# Nanobody edits at the N-terminal face of YtrA

An arginine, flanked by a glutamate and a leucine, stands in a loop of YtrA, an HTH-type transcriptional repressor from a Verrucomicrobiota bacterium. Nearby lie the protein's N-terminal strand and a helix bearing both hydrophobic and acidic side chains. The binder edited against this target is a 118-residue nanobody (VHH).

Target sequence: MTAMLRIDLASSVPVYEQIADGLRAEFVAATFQPGERLPTVRALAIDLGIHHNTVAQAYRQLAAEGWIELRRHHGAMAKPRSLPATPATSPDLFTRSLRELLAKALAGGVSRGLLARELSNAARRLDEGGL

Starting nanobody: QVQLVESGGGLVQAGGSLRLSCVVSGSGYRYYSIGWYRQAPGKQRELVAAIFDDGELNYVDSVKGRFTISKDNAKKTVYLQMNSLKPEDTADYFCNLRAGLRSLQWVWGQGTQVTVSS

Structure prediction before any mutation:
Amino acid sequence: MTAMLRIDLASSVPVYEQIADGLRAEFVAATFQPGERLPTVRALAIDLGIHHNTVAQAYRQLAAEGWIELRRHHGAMAKPRSLPATPATSPDLFTRSLRELLAKALAGGVSRGLLARELSNAARRLDEGGL
Amino acid sequence: QVQLVESGGGLVQAGGSLRLSCVVSGSGYRYYSIGWYRQAPGKQRELVAAIFDDGELNYVDSVKGRFTISKDNAKKTVYLQMNSLKPEDTADYFCNLRAGLRSLQWVWGQGTQVTVSS
Repeated sequence: MTAMLRIDLASSVPVYEQIADGLRAEFVAATFQPGERLPTVRALAIDLGIHHNTVAQAYRQLAAEGWIELRRHHGAMAKPRSLPATPATSPDLFTRSLRELLAKALAGGVSRGLLARELSNAARRLDEGGL
Repeated sequence: QVQLVESGGGLVQAGGSLRLSCVVSGSGYRYYSIGWYRQAPGKQRELVAAIFDDGELNYVDSVKGRFTISKDNAKKTVYLQMNSLKPEDTADYFCNLRAGLRSLQWVWGQGTQVTVSS
């Protein structure tokens, strides 16, 4: 099932970052193939019910990160993903960063049960080829 | 509710032509893309050709110059004219309508098989 792009206006995460995060997840899931067009800035803004400048900001960020190529008329095209010849993140660094994230969440009052459920869900999504 | 019904597939010799049709029934969705995808055995589904809401067309490189996508708004039909067919064009061809990203409004047809013999 194709993942949905949802915006939470009550979140502390800026809306443009929520859009970028959702689209990164779609690119990992191969929802868009290289060379495929995304909706125009205006079309996505209407679809999400938000101002077009916020979508434009998200598209610029994704372009700077190499996920898309911007077109002259506010369109965007998915770019081929290239894996680095040497991984940018080692398994050891990933494991340490994950432990730090969990420790911060526990210290901030997030329950162990919730964290365990979220980790299990993330593992399932990875096994299904997504995020 | 939107439904897509494909037709026009079949068996054809290399160098031949086929015209696929996708009839769109229903209405009420705003969409940004409608087009054709294909899936060969053991491979991922790939874009073939699409028409976007601004009228722009997109083709995968391997079909440029051989395939033409078009639509007839009066008949609510999207066509794929496939010329100079090659054995590597053998696949199930699917019509796809993409209405948005907020919800599961991506509609697929059931597909039509194209087989190109050498």

All structures, and all judgments of whether binding rises, falls or holds, come from computation rather than measurement. Residues are numbered sequentially along each chain, without an antibody numbering scheme. Each step edits the incumbent, the best design so far, and is compared with it. The starting nanobody cannot be placed on the target with confidence.

## The binder's CDR loops

Step 1. If R30Y is engineered into CDR1, the target is predicted to find the nanobody a looser partner. The edit trades a flexible, positively charged side chain for a neutral aromatic ring. Neither version has a reliable pose, so no contact accounts for the difference. The starting design remains the incumbent.

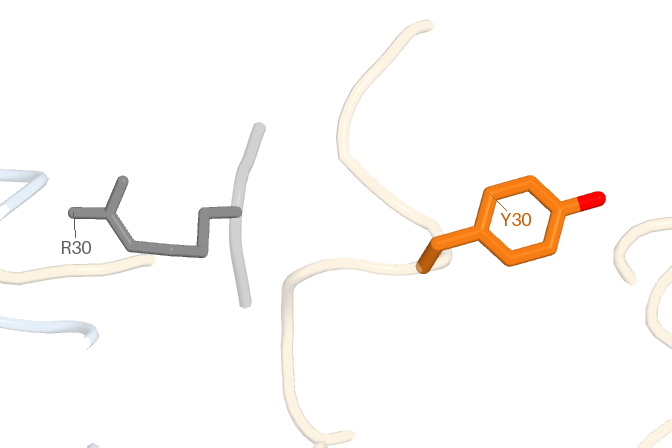
R30Y, with the old binder laid onto the new pose, shows the old side chain in gray and the new in orange, with no target residue (blue in the close-ups) near enough to draw. Dashes in these pictures mark polar contacts in a single prediction; the text counts only contacts that most of the models share.

Step 2. The predicted effect of Y32F/L101W/W106D is weaker binding. The edits remove a hydroxyl from CDR1, enlarge one hydrophobic side chain in CDR3 and replace another with a small acid. The placement stays uncertain, and the loss cannot be assigned to any one of them. None is kept.

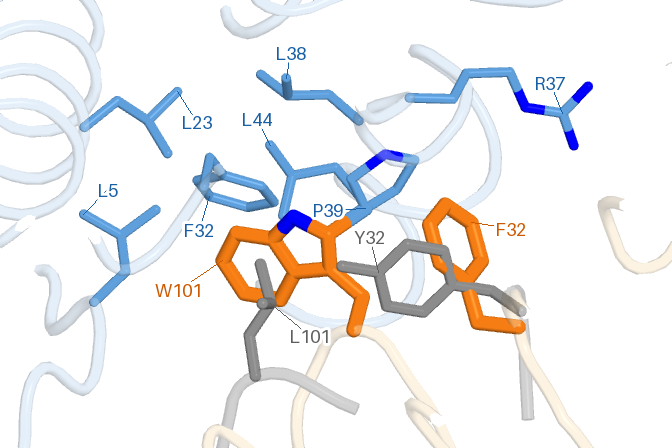
L101W and Y32F are shown near target L5, L23, F32, R37, P39 and L44, with the old binder laid onto the new pose.

Step 3. Introduced into CDR3, R102Q is a predicted setback for binding. Glutamine can still form hydrogen bonds but lacks the charge and some of the reach of arginine. With no dependable model of either complex, the cause is unresolved, and the edit is dropped.

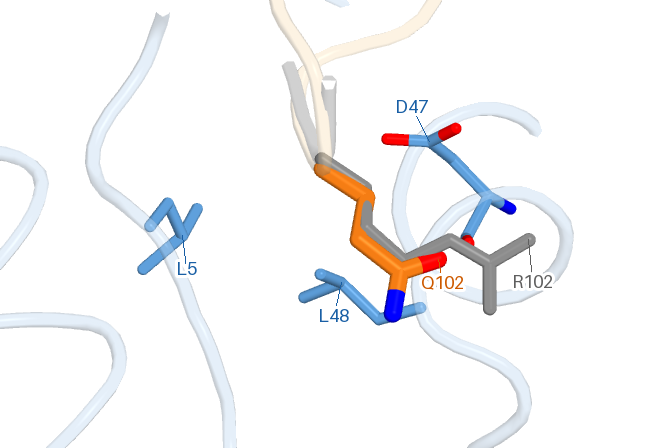
R102Q is shown with target L5, D47 and L48.

Step 4. With R98G/L104W in CDR3, the nanobody is expected to hold the target more loosely. Glycine removes a charged side chain and frees the backbone, while tryptophan adds bulk further along the loop. Again there are no trustworthy contacts to interpret, and the starting design stands.

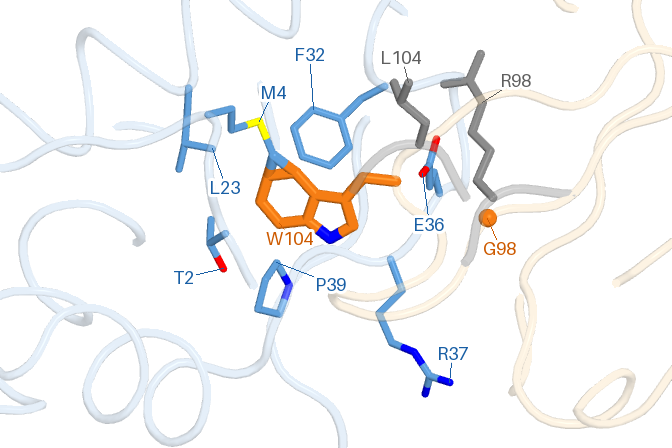
L104W and R98G are shown with target T2, M4, L23, F32, E36, R37 and P39, the old binder being laid onto the new pose.

Step 5. The computed effect of F52Y/L101F is stronger binding, and a defined pose emerges where there was none. In CDR2, Y52 lies against target R37 and forms a hydrogen bond to its backbone, something the old phenylalanine side chain could not do without a hydroxyl. In CDR3, F101 pairs backbone to backbone with M4 and L5 of the target's N-terminal strand, and its backbone also hydrogen-bonds to target D47.

F101 additionally packs against target M4, L5, F32, P39 and L44, a hydrophobic surface that plausibly suits a broad ring. Either edit could drive the gain, since neither is tested alone. Both pass into the new incumbent.

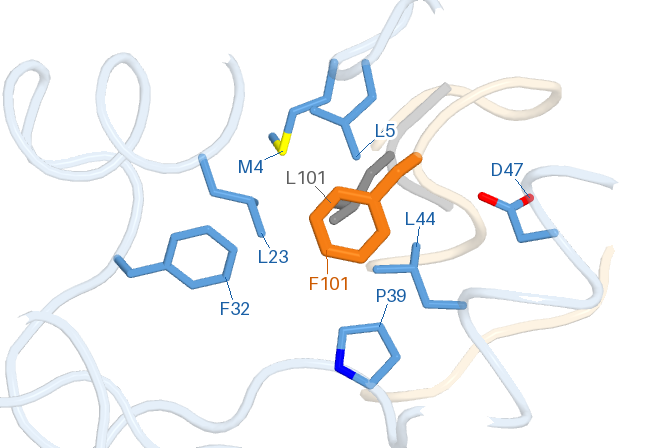
L101F is shown among target M4, L5, L23, F32, P39, L44 and D47.

## The target's E36–P39 loop

Step 6. Introduced into CDR1, Y32I is a large predicted setback. In the incumbent, binder Y32 rests against target L38 and P39, whereas the isoleucine variant has no reliable pose. Aromatic rings often stack well on proline, and a shorter, branched side chain probably cannot cover the same surface despite being hydrophobic. Y32 is retained.

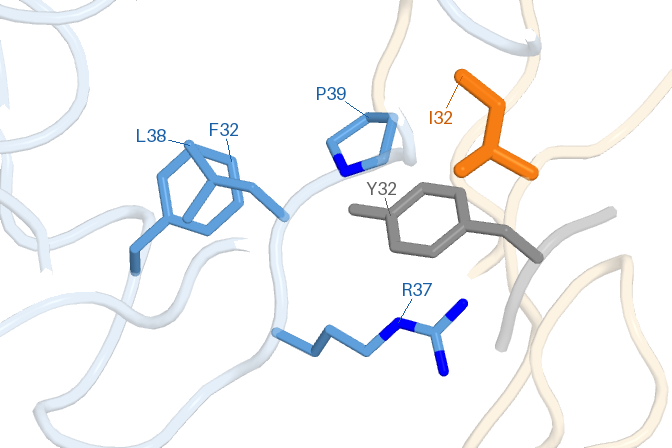
Y32I is shown beside target F32, R37, L38 and P39.

Step 7. If R98Y is engineered into CDR3, the target is expected to find the binder a far looser partner. Binder R98 forms a salt bridge with target E36, and with tyrosine in its place the complex can no longer be modelled confidently. A rigid, neutral ring appears to be a poor substitute for a flexible, basic chain next to this glutamate. The edit is discarded.

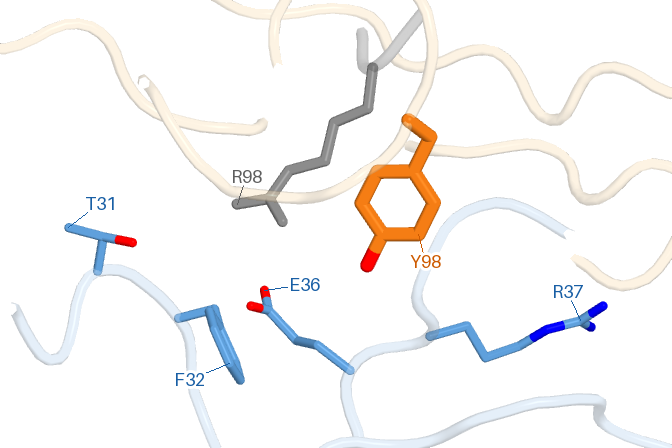
R98Y is shown with target T31, F32, E36 and R37.

Step 8. The expected effect of R98A is much weaker binding. Alanine cannot make the salt bridge to target E36, and the pose again becomes uncertain. Because so small a residue is unlikely to clash, the result suggests that the position needs something arginine supplies, whether charge, length or both. The incumbent is unchanged.

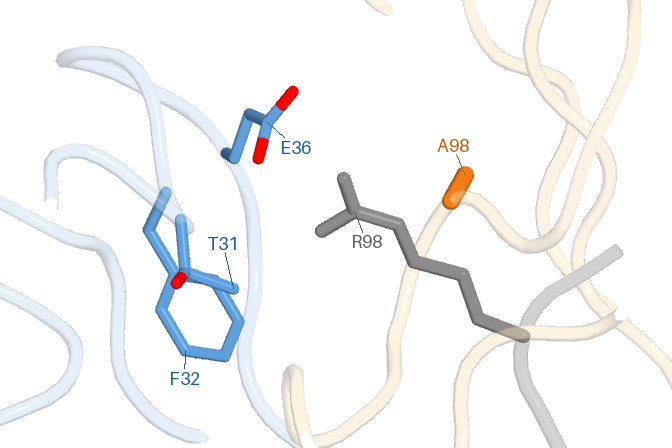
R98A is shown near target T31, F32 and E36, with the variant laid onto the earlier design's pose.

Step 9. Introduced together, R30G/Y52N are a severe setback for predicted binding. Binder R30 only grazes target D47, while Y52 both packs against target R37 and hydrogen-bonds to its backbone. The variant has no dependable placement. Losing the tyrosine's ring and reach is the more obvious explanation, but glycine could also loosen CDR1, and the two effects are not separated. Neither edit is kept.

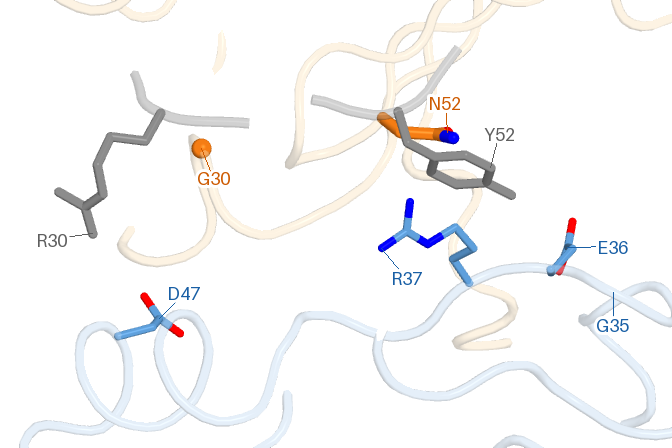
Y52N and R30G are shown with target G35, E36, R37 and D47.

## CDR3 and the target's N-terminal segment

Step 10. With Q105N in CDR3, the nanobody is predicted to be a tighter partner. Binder Q105 lies against target M1 and hydrogen-bonds to its backbone. Asparagine, shorter by one methylene, packs against target M4 instead, and the pose shifts.

Binder R102 gains a salt bridge with target E26, the backbone of S103 hydrogen-bonds to the same glutamate, and F101 meets target G22. In exchange, F101 leaves target P39, and the backbones of F101 and R102 lose their hydrogen bonds to target D47. The benefit may therefore come from reseating the loop more than from the asparagine's own contact. Q105N joins the incumbent.

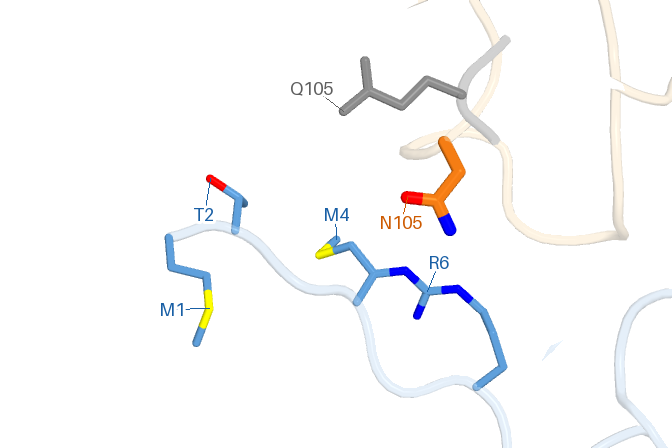
Q105N is shown with target M1, T2, M4 and R6.

Step 11. The modelled effect of W106M is far weaker binding. Binder W106, in CDR3, covers target T31 and F32, and the methionine variant cannot be placed reliably. With the surrounding residues as they are, the slimmer chain may fail to replace the broad contact of the indole ring. This variant is set aside.

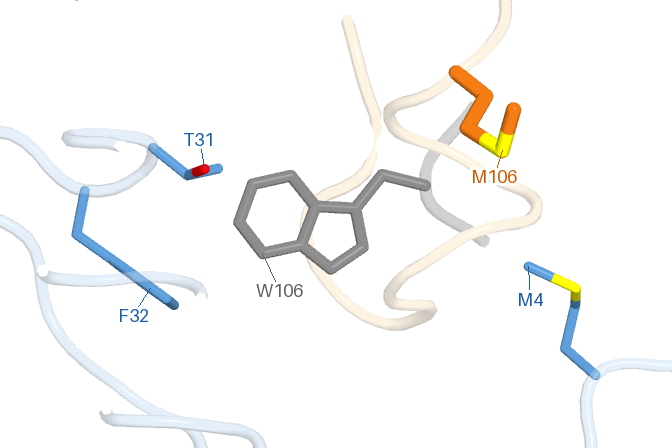
W106M is shown near target M4, T31 and F32, with the variant laid onto the earlier design's pose.

Step 12. Introduced into CDR3, R98K/R102N/W106M is a predicted improvement for binding. Where R98 formed a salt bridge with target E36, K98 packs against target M4, T31 and F32, presumably through its methylene chain. N102 gives up the arginine's salt bridge with target E26 and only brushes target D47 and L48. M106 keeps the tryptophan's contact with target T31, exchanges F32 for M4, and pairs its backbone with that of target T2.

The pose shifts again. Binder V2 reaches target M1, R30 forms a salt bridge with target D47, and Y32 gains target A43 while leaving L38. Binder F101 moves away from target G22 and L23.

W106M, so costly alone, is thus acceptable in this company, perhaps because K98 takes over part of the surface that the tryptophan covered. The salt bridge from position 98 to E36 also proves dispensable in this arrangement. No single edit can be credited, and all three enter the incumbent.

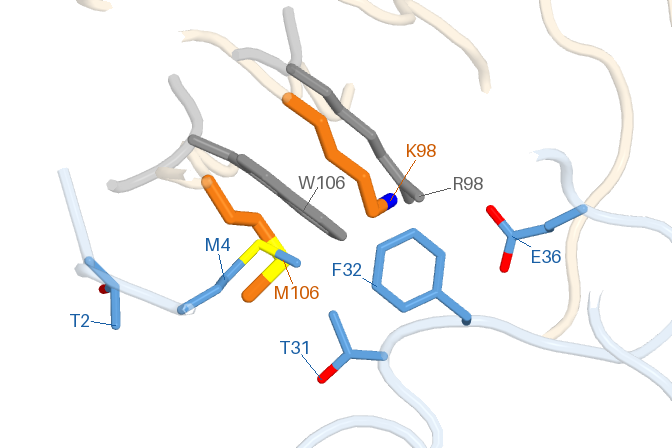
R98K and W106M are shown with target T2, M4, T31, F32 and E36.

Step 13. If K98S is engineered into CDR3, the target is predicted to find the binder a much looser partner. Serine is too short to reproduce the lysine's packing on target M4, T31 and F32, and the pose is no longer reliable. Together with the alanine and tyrosine variants, this suggests that the position needs a long, flexible, basic side chain, although length and charge are not tested separately. K98 stays.

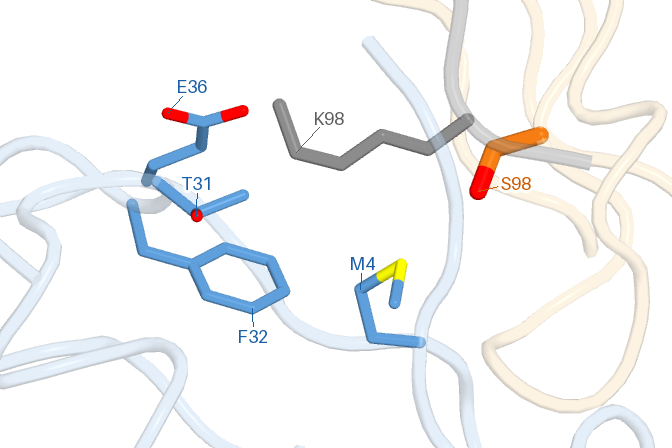
K98S is shown with target M4, T31, F32 and E36.

## CDR2 and CDR3 at the target's arginines

Step 14. The computed effect of Y52E/S103Y/M106W is far weaker binding. In the incumbent, Y52 packs against target R37 and bonds to its backbone, S103 touches target R6, and M106 pairs with target T2 while lying against M4 and T31. The variant has no dependable pose.

Glutamate might seem a natural partner for R37, but it removes the ring and adds charge beside the already acidic D53, D54 and E56 of CDR2. The larger residues at 103 and 106 might also crowd the rearranged CDR3. These possibilities cannot be told apart, and none of the edits is kept.

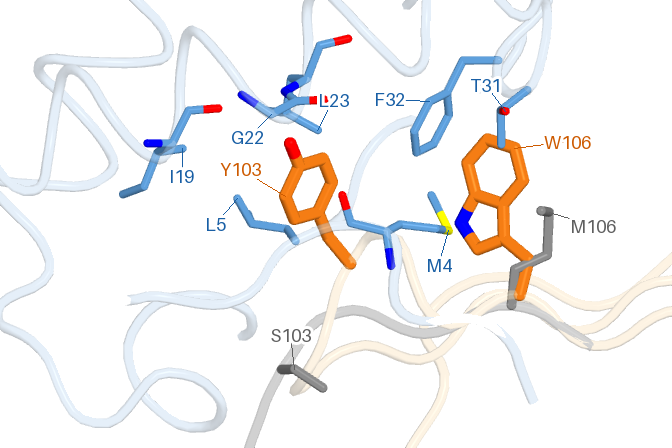
S103Y and M106W are shown near target M4, L5, L23, T31 and F32, with the variant laid onto the earlier design's pose.

Step 15. Introduced into CDR2 and CDR3, Y52S/S103L is a large predicted setback. Serine retains a hydroxyl at 52, but probably holds it too far from the backbone of target R37 and offers little packing surface. Leucine puts a bulkier, nonpolar group where S103 meets target R6. The placement becomes uncertain, either edit could be responsible, and the incumbent stands.

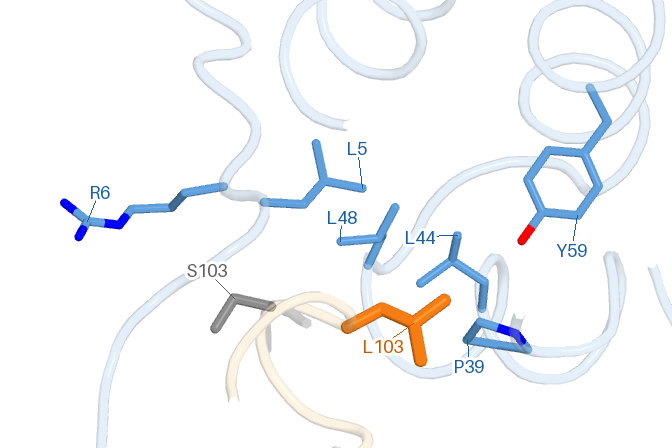
S103L is shown near target L5, R6, P39, L44 and L48, with the variant laid onto the earlier design's pose.

## The assembled interface

The best design overall is that of step 12, carrying F52Y/R98K/L101F/R102N/Q105N/W106M. It is predicted to bind far better than the starting nanobody, and its interface is modelled with moderate confidence.

Final nanobody: QVQLVESGGGLVQAGGSLRLSCVVSGSGYRYYSIGWYRQAPGKQRELVAAIYDDGELNYVDSVKGRFTISKDNAKKTVYLQMNSLKPEDTADYFCNLKAGFNSLNMVWGQGTQVTVSS

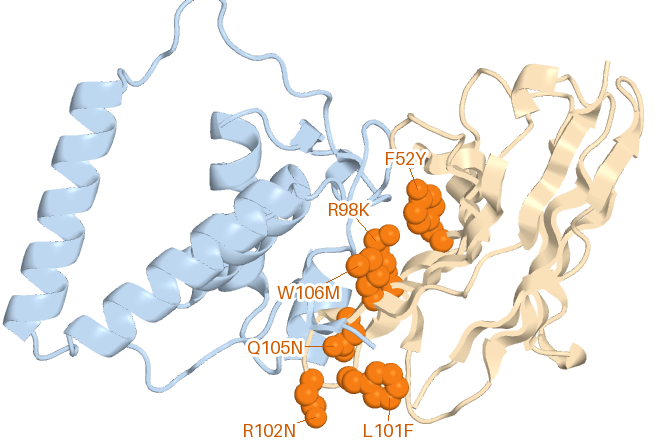
The whole final complex is shown with the target in pale blue, the binder in pale orange and the side chains that differ from the start as orange spheres.

The predictions favor a CDR3 that runs along the target's N-terminal strand and covers the adjacent hydrophobic surface. In the final model, binder M106 pairs its backbone with target T2, and L104 pairs with M4 and L5 while also packing on P39. F101, which made that pairing at step 5, now joins binder V2, N105 and V107 around target M1. Position 98 favors a long, basic side chain, here a lysine lying against target M4, T31 and F32. Asparagine is preferred to glutamine at 105 in the one comparison made.

At the target's loop, the models favor tyrosine at binder 52, with D53, D54 and E56 forming salt bridges to target R37 and E56 also bonding to H74. Binder N58 hydrogen-bonds to the backbone of target G35, and framework residues Y37, R45 and L47 engage target E36 or Q33. These acidic and framework contacts, like that of N58, are not tested by edits. At the target's helix, binder R30 forms a salt bridge with D47, while Y32 hydrogen-bonds to the same aspartate and packs on A43 and P39.

The predictions argue against small or aromatic residues at binder 98 and against isoleucine at 32. They also disfavor replacing Y52 with a shorter polar residue or enlarging S103, though those changes appear only in combinations. Methionine at 106 is favored only in company with K98 and N102, so CDR3 edits are best judged together with their neighbors.